# Changing a minibinder against a Ramlibacter Hsp90 activator homologue

The starting design is a helical minibinder of 69 residues that meets its target mainly through helix 2, the loop after it and the start of helix 3. The target is an Activator of Hsp90 ATPase homologue 1/2-like C-terminal domain-containing protein from Ramlibacter.

Target sequence, possibly a single domain: MAVSTLVRVTRAYACSAERVYDAWLEPATARRFLFTTPLHGEVVRCEIEPGIGGRFTVVDRRSLNDGEGWLDVVHTGRFLQLDRPRRIAFAFAVPTWSPAETTVIIDITPQGDGCDLVLRHDLGPEVDGDATVERAEQGWTQMLLALERALQDA

Starting design: SEEIARRIAALPPFEYSFLRSVLVILDYGDPGGPTRANLERASRELLERMSPEAVEIFREILREAFGER

This is the structural model for those sequences.
């Protein structure tokens, strides 16, 4: 673990750990934050099969070339651990770019009436450059902010 | 950068469209990709059909996005 290929992002939420946990597994909520970007994307498919060995697919249709054309970015996962409300772990791939799987681990710790979420994403030993780590950190940070917004509306 | 944008604007439509799409893809902010290796691999066949200037711009775009090799 001497390589800086581990992404770690955190966020505190004002709602229960159970609500935060469930949001990752409920397609109606997950499609509002998971693997999409307001600037470029619109989720066109969000399917989640909760359970060890269950899979998810989230397809975000993203604009290309100043809005001329589209690219569907396919995100897939396979659940490795589901320990409600404290841990979600999955093998993660973006087949649009690569079939290679990486591991994402989400730990949620109750804190008073709210909770703290810690997300760790191991990008693997073949990560080429520190900028890739920074971009992944930015992406997860934006998704965790969007999750907060999704929970506030519910 | 503005210099890269200017150089892209001077290219034939096929090369212009490809390089603009690479720039938009890099602006997605997706934690699952793309990486330098992914983009190089996905672009290999197209790059073989492009001018040396377009290939050089592609390399410069990746250098700015992912850092020095």
């Amino acid at each position: 673990m001497a390589v800086s290929t581990l992404v770690r992002v955190t966020r505190a939420y004002a709602c229960s750990a159970e609500r935060v946990y469930d949001a990752w597994l409920e397609p109606a909520t997950a499609r509002r934050f998971l693997f999409t970007t307001p600037l470029h994307g619109e989720v066109v498919r969000c399917e989640i099969e909760p359970g060890i060995g269950g899979r998810f697919t989230v397809v975000d249709r993203r604009s290309l070339n100043d809005g001329e054309g589209w690219l569907d970015v396919v995100h897939t996962g396979r659940f490795l651990q589901l320990d409600r409300p404290r841990r979600i772990a999955f093998a993660f791939a973006v087949p649009t770019w690569s079939p290679a799987e990486t591991t994402v681990i989400i730990d949620i710790t109750p804190q008073g009436d709210g909770c703290d979420l810690v997300l760790r994403h191991d990008l693997g030993p073949e990560v080429d450059g520190d900028a890739t780590v920074e971009r992944a950190e930015q992406g997860w940070t934006q998704m965790l902010l969007a999750l907060e917004r999704a929970l506030q509306d519910a | 950068s503005e210099e890269i944008a200017r150089r892209i604007a001077a290219l034939p439509p096929f090369e212009y469209s490809f390089l603009r799409s690479v720039l938009v893809i890099l602006d997605y902010g997706d934690p699952g990709g793309p990486t330098r290796a992914n983009l190089e691999r996905a672009s290999r066949e197209l790059l073989e059909r492009m001018s040396p200037e377009a290939v050089e711009i592609f390399r410069e775009i990746l250098r700015e996005a992912f850092g020095e090799r």

On binder helix 2, R20 forms a salt bridge with target D66, V24 rests on target L64, and I25 lies against target L64, L71 and W97. In the loop, D27 and Y28 meet target H40, D30 pairs with target R62, and P31 sits against target W140 and M143. Binder P34 and N38 touch target W97, while binder R36 and R69 pair with target D128.

All structures and binding outcomes here are computed predictions, not measurements. Each trial modifies the working design, meaning the best one so far.

## 1. I25→A and P31→T

With I25→A and P31→T applied, predicted binding is reduced. The variant has no reliable placement, so its contacts are unknown. Alanine probably cannot cover target L64, L71 and W97 as isoleucine does, though losing the proline against target W140 and M143 may also matter.

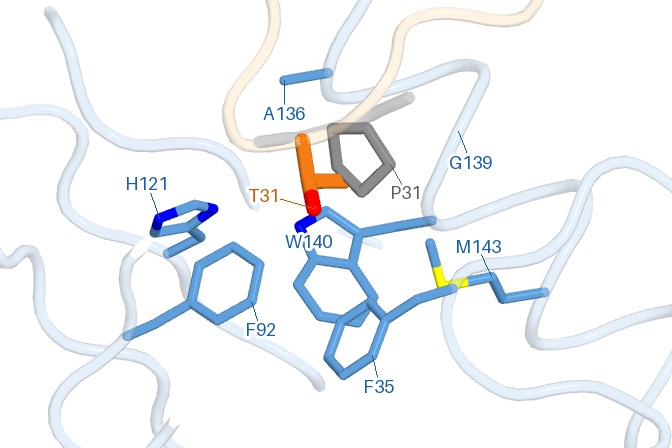
P31→T near target F35, W140 and M143, with the old side chain gray, the new one orange and target residues blue. Here and below, any dashes link polar atoms that lie close in one sampled model; the text follows the consensus of the predictions, so the two can differ.

## 2. D30→Y and F66→S

The D30→Y, F66→S variant is expected to lose affinity. Binder D30 has a salt bridge to target R62 and a hydrogen bond to target H75, whereas binder F66 only grazes the surface. The new arrangement is uncertain, but neutral tyrosine cannot preserve that charge pair.

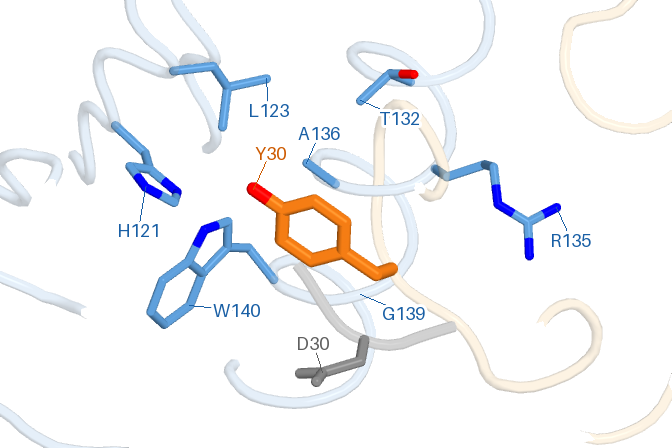
D30→Y near target R135 and W140, with the variant laid onto the earlier design's pose.

## 3. L26→V and Y28→P

Together, L26→V and Y28→P leave predicted binding about unchanged. The tyrosine's contacts with target H40, R62, S63 and V73 disappear, while the binder backbone gains hydrogen bonds to target R135 and G139. Gains and losses may roughly cancel, and the starting design remains the working design.

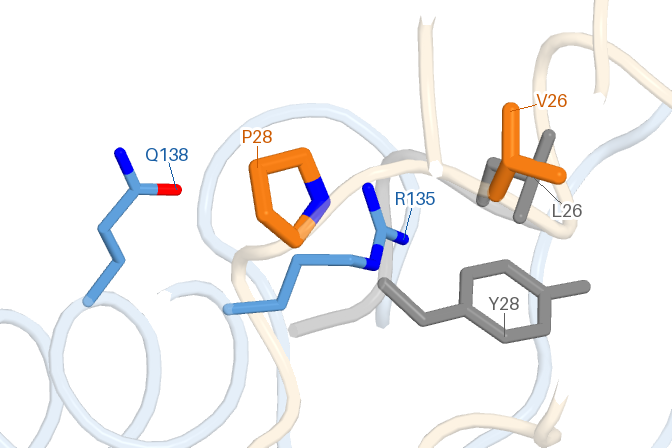
Y28→P and L26→V near target R135 and Q138, with the old binder laid onto the new pose.

## 4. S17→R, S21→L and D27→E

Modelled binding strength for the S17→R, S21→L, D27→E variant seems far higher than for the working design. Both serines hardly reach the target. Now, in a shifted pose, binder R17 forms a salt bridge with target E68, and binder L21 lies against target L64, G69 and W70. Binder E27 keeps the hydrogen bond to target H40.

The likely benefit is a grip on this target loop through complementary charge and nonpolar packing, although no change is tested alone. All three are carried forward.

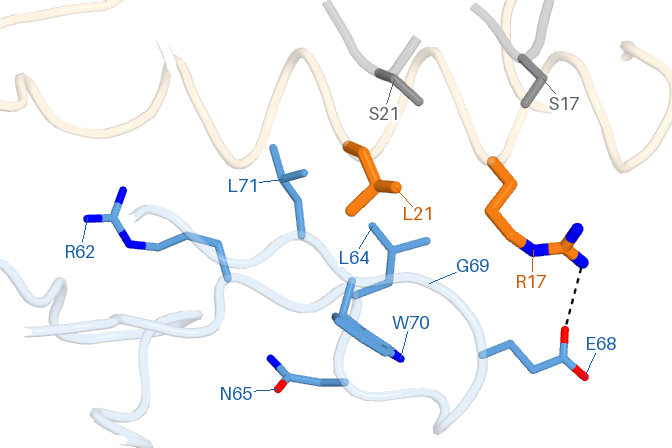
S21→L and S17→R near target L64, E68, G69 and W70.

## 5. V24→A and L26→V

For the V24→A, L26→V variant, the interface is predicted to bind far worse. Alanine gives up the valine's packing on target H40 and R62. Binder V26 keeps the backbone hydrogen bond to target R135 but loses the leucine's packing there. Both replacements appear too short to fill their sites.

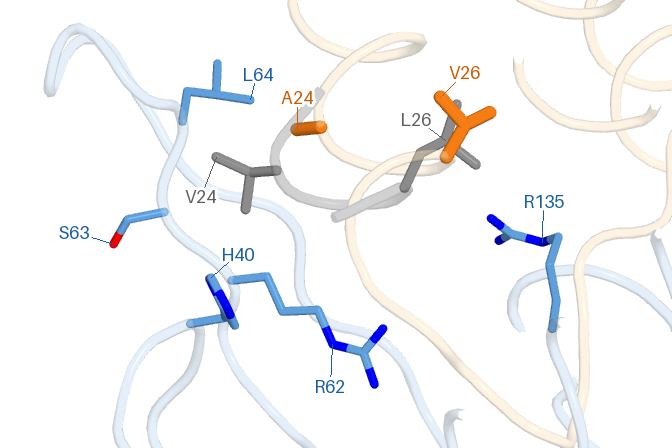
V24→A and L26→V near target H40, R62, L64 and R135.

## 6. V24→F, E27→L and R36→K

With V24→F, E27→L and R36→K applied, computed binding is greatly reduced. Phenylalanine touches target L64 as well as H40 and R62, and lysine gains a backbone hydrogen bond with target D128. However, leucine cannot keep the glutamate's hydrogen bond to target H40, and binder R17, R20 and L21 each lose some packing. The bulky ring may disturb how helix 2 sits.

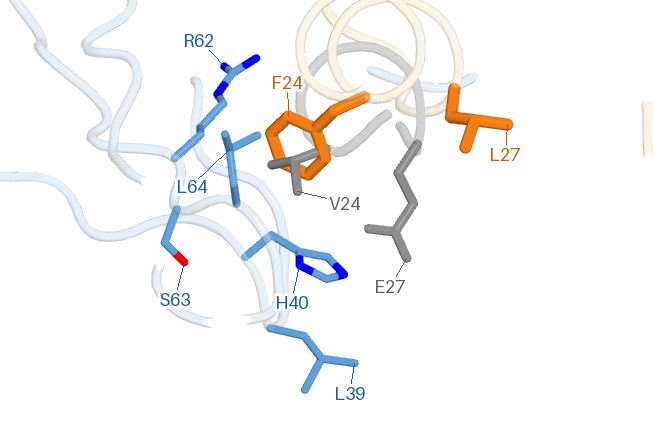
V24→F and E27→L near target H40, R62 and L64.

## 7. E27→F, A42→L and A65→I

The E27→F, A42→L, A65→I variant is predicted to lose affinity. Binder L42 and I65 gain packing on target W97 and R135, respectively. Meanwhile, the glutamate's hydrogen bond to target H40 goes, and helix 2 loses contacts with target L64 and G69. The added nonpolar contact apparently does not compensate.

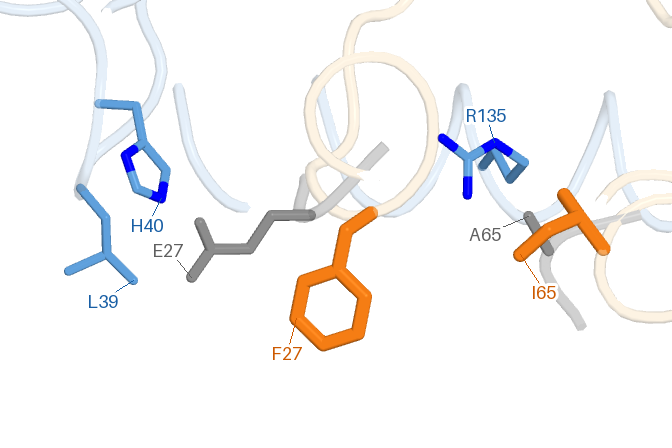
E27→F and A65→I near target L39, H40 and R135.

## 8. P31→A and R69→E

P31→A with R69→E strengthens predicted binding. Alanine stays against target G139 and W140 but no longer reaches M143. Binder position 69 has no lasting contact before or after. Binder R36 gains a backbone hydrogen bond with target D128, while hydrogen bonds to target H40 and H75 disappear.

These contacts do not readily explain the gain, though removing proline may let the loop settle more comfortably. Both changes join the working design.

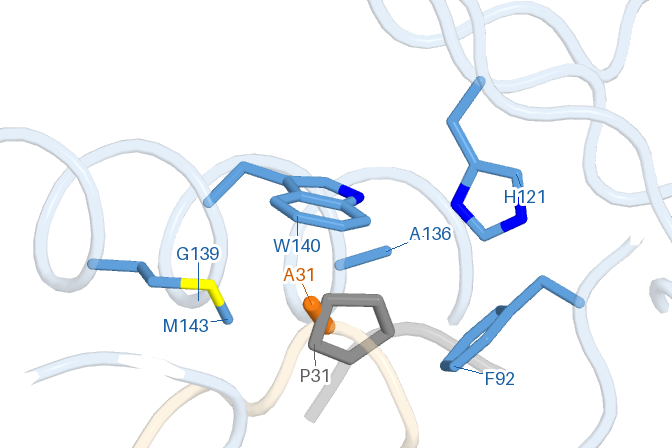
P31→A near target G139, W140 and M143.

## 9. V24→A and F66→Y

Predicted binding strength for the V24→A, F66→Y variant is far lower than for the working design. Tyrosine gains packing on target R135 as binder L26 loses it, and alanine no longer reaches target H40. The echo of trial 5 suggests that binder position 24 needs more than a methyl group, although alanine again comes with a second change.

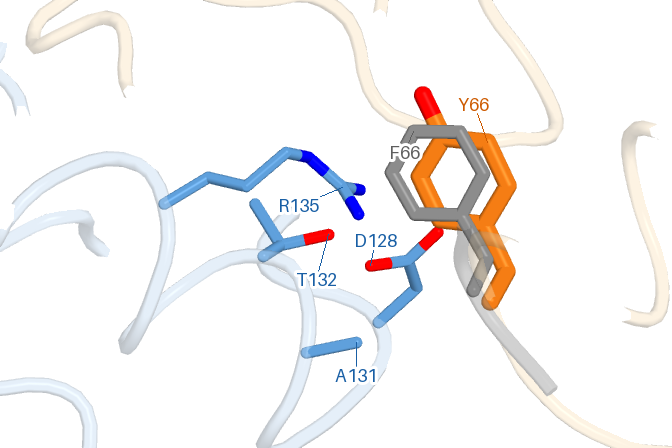
F66→Y near target A131, T132 and R135.

## 10. I25→M, L26→M and L39→K

For the I25→M, L26→M, L39→K variant, the modelled interface binds far worse. No dependable pose emerges. In the working design, binder I25 and L39 both rest on target W97, and binder L26 on target R135. Flexible methionines may fit less snugly than branched side chains, and lysine brings a charge to a nonpolar contact.

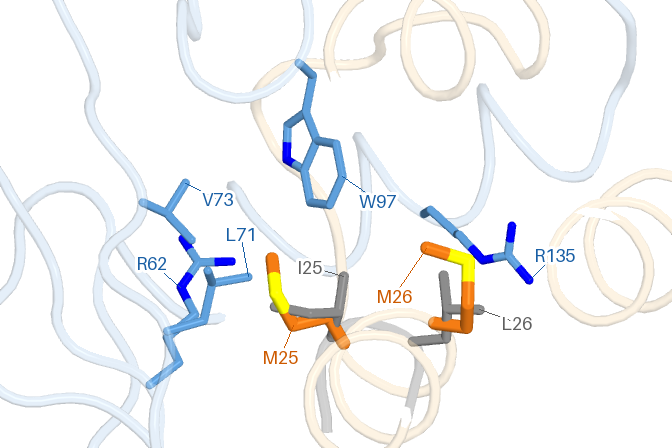
I25→M and L26→M near target L71, W97 and R135.

## 11. L21→R, A31→Q and L39→I

With L21→R, A31→Q and L39→I applied, expected binding falls sharply. The original residues contact target L64 and W70, G139 and W140, and W97, respectively. The variant cannot be placed with confidence, but long, polar arginine and glutamine plausibly suit the first two patches poorly.

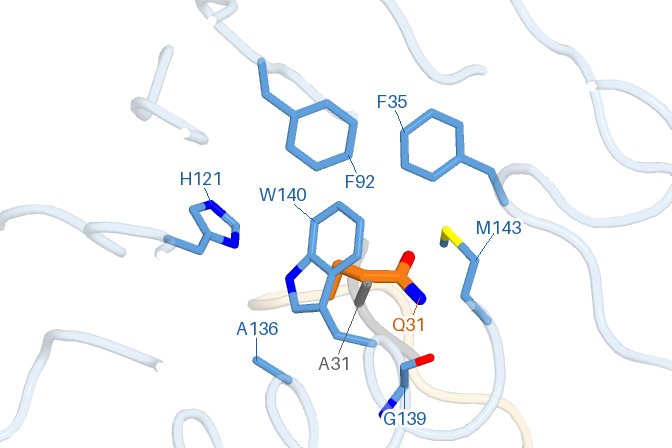
A31→Q near target F35, G139, W140 and M143.

## 12. E27→A and P34→Y

The E27→A, P34→Y variant is expected to lose much of its affinity. Binder E27 now only brushes target H40 and R135, whereas binder P34 sits on target W97. That makes the proline the likelier loss, since tyrosine adds bulk and removes a backbone restraint. There is no trustworthy pose to check this against.

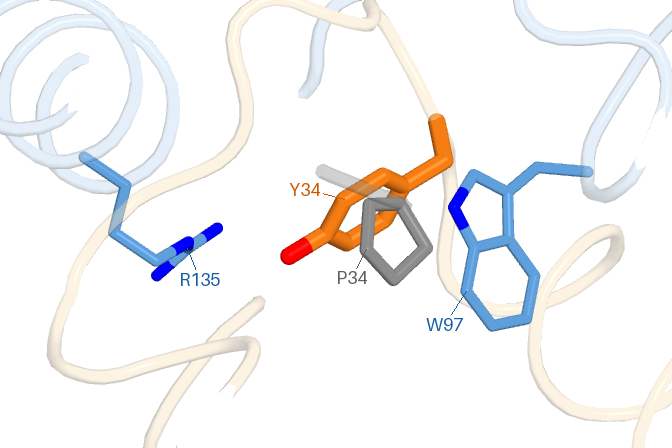
P34→Y near target W97 and R135.

## 13. V24→L, G29→Q and F66→I

Combining V24→L, G29→Q and F66→I greatly weakens predicted binding. Leucine spreads across target H40, R62, S63 and L64, glutamine reaches target R135, and isoleucine stays peripheral. Yet binder L26 loses its packing on target R135, and binder A31 leaves target G139. The added bulk may displace established contacts, or the loop may need glycine's flexibility.

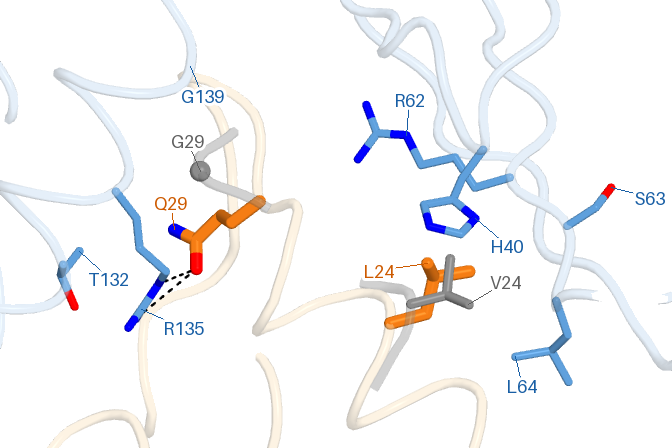
V24→L and G29→Q near target H40, R62, L64 and R135.

## 14. R17→A, Y28→F and A31→T

Computed binding strength for the R17→A, Y28→F, A31→T variant seems far below the working design's. Alanine removes the salt bridge to target E68, and phenylalanine lacks the tyrosine's hydrogen bonds with target Q142 and R135. Threonine adds contacts with target H121 and M143, but binder L21 leaves target W70. A looser hold on the target loop is one plausible cause.

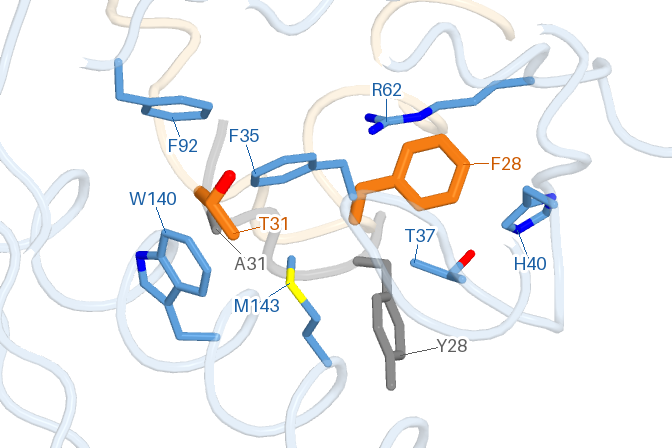
A31→T and Y28→F near target T37, H40, W140 and M143.

## 15. P34→I and R41→L

For the P34→I, R41→L variant, the interface is predicted to bind far worse. Isoleucine still touches target W97 and adds a backbone hydrogen bond with target T132, while binder position 41 loses only a glancing contact. Binder L39, however, comes off target W97. Proline may therefore matter for shaping the loop as well as for its own packing.

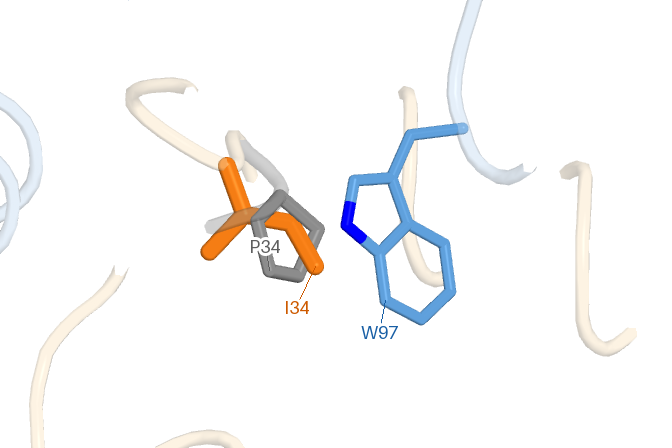
P34→I beside target W97.

## 16. R17→M and L21→S

With R17→M and L21→S applied, modelled binding is greatly reduced. Methionine is long but uncharged, so the salt bridge to target E68 goes. Serine touches target L64 but falls short of W70. Since binder E27 is retained, this supports the idea that positions 17 and 21 jointly contribute to the gain in trial 4.

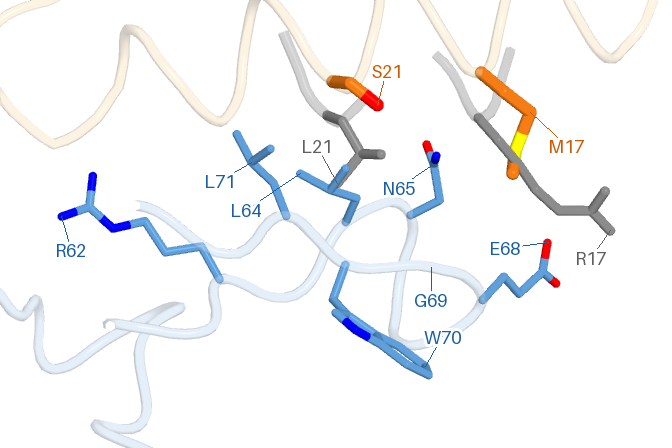
L21→S and R17→M near target L64, E68 and W70.

## 17. Y28→P, A37→R and N38→E

The Y28→P, A37→R, N38→E variant is predicted to gain affinity. Arginine forms a salt bridge with target D128, which alanine scarcely reaches. Glutamate keeps the asparagine's packing on target W97 and extends it to S98. Proline gives up the tyrosine's contacts with target T37, P38 and Q142.

As in trial 3, the tyrosine appears dispensable. The new helix 3 contacts may supply the gain, though the effects cannot be separated. All three changes are carried forward.

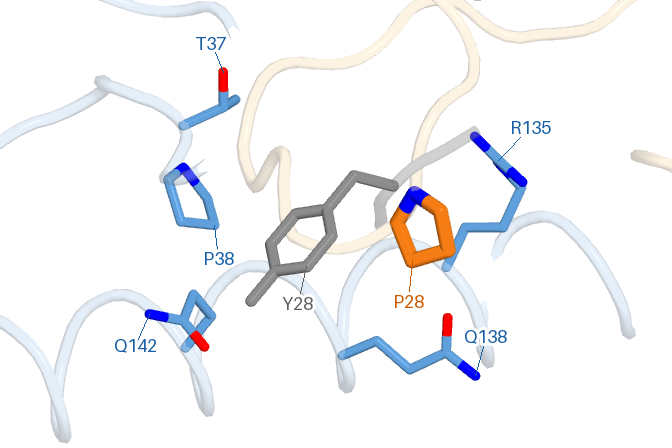
Y28→P near target T37, P38, R135 and Q142.

## 18. I25→D and L26→Y

I25→D with L26→Y severely weakens predicted binding, and the variant has no reliable placement. Aspartate puts a charge where isoleucine covers target L71 and W97, and burying it would probably be costly because it must shed water. Tyrosine may also fit poorly in the leucine's place against target R135.

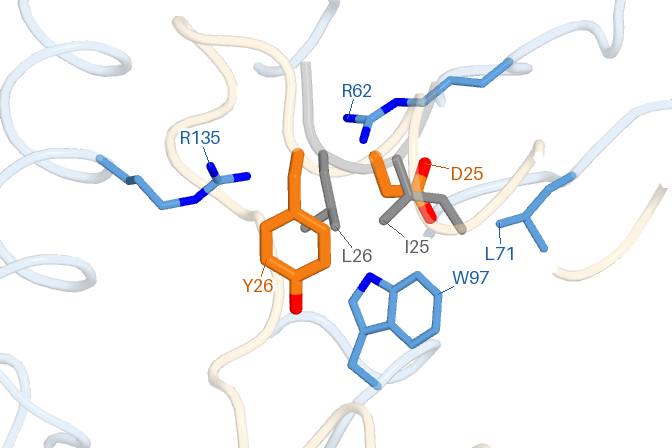
I25→D and L26→Y near target L71, W97 and R135.

## 19. L21→S, V24→A and A31→P

Predicted binding strength for the L21→S, V24→A, A31→P variant is far lower than for the working design. Proline adds contacts with target F35, A136 and M143, but serine loses target W70, and alanine loses the packing on target H40 and R62. The broader loop contact apparently cannot make up for a trimmed helix 2, and trial 8 suggests that proline itself may be unhelpful here.

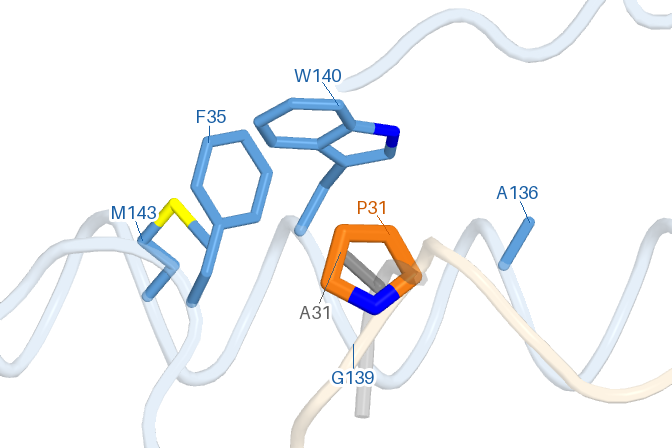
A31→P near target F35, A136, W140 and M143.

## The final design

The best design is the one from trial 17, predicted to bind far better than the start, with a confidently modelled interface. It carries S17→R, S21→L, D27→E, Y28→P, P31→A, A37→R, N38→E and R69→E.

Final sequence: SEEIARRIAALPPFEYRFLRLVLVILEPGDAGGPTRRELERASRELLERMSPEAVEIFREILREAFGEE

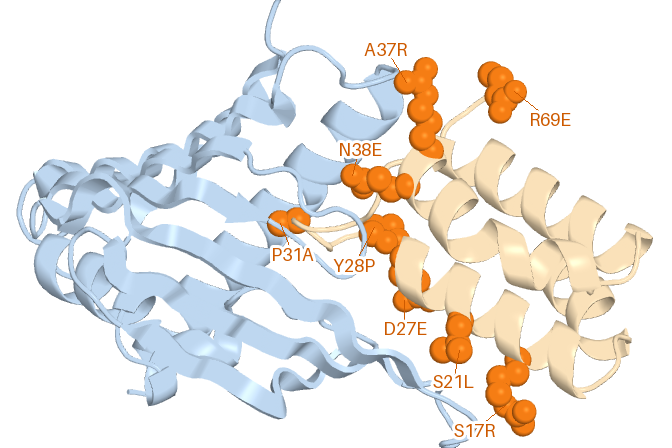
The whole final complex, with the target pale blue, the binder pale orange and side chains that differ from the start as orange spheres.

## What this target wants from a binder

Every trial combines changes, so preferences at single positions are inferences. The predictions favor a helix 2 with a positive charge at 17, facing target E68, followed by closely fitted nonpolar side chains. That means leucine at 21 for target L64 and W70, valine at 24 for target H40 and R62, isoleucine at 25 for target L71 and W97, and leucine at 26 for target R135.

In the binder's loop, they favor aspartate at 30 for target R62, a small alanine at 31 against target G139 and W140, and proline at 34 on target W97. On helix 3, binder E38, L39 and A42 gather around that same tryptophan, while arginine at 37 pairs with target D128.

The predictions argue against shrinking or enlarging binder V24, removing the charge at 17, putting polar residues at 21, 25 or 39, and replacing the proline at 34. Extra contacts alone are a poor guide, since several variants add them while losing packing along helix 2, and their predicted binding falls.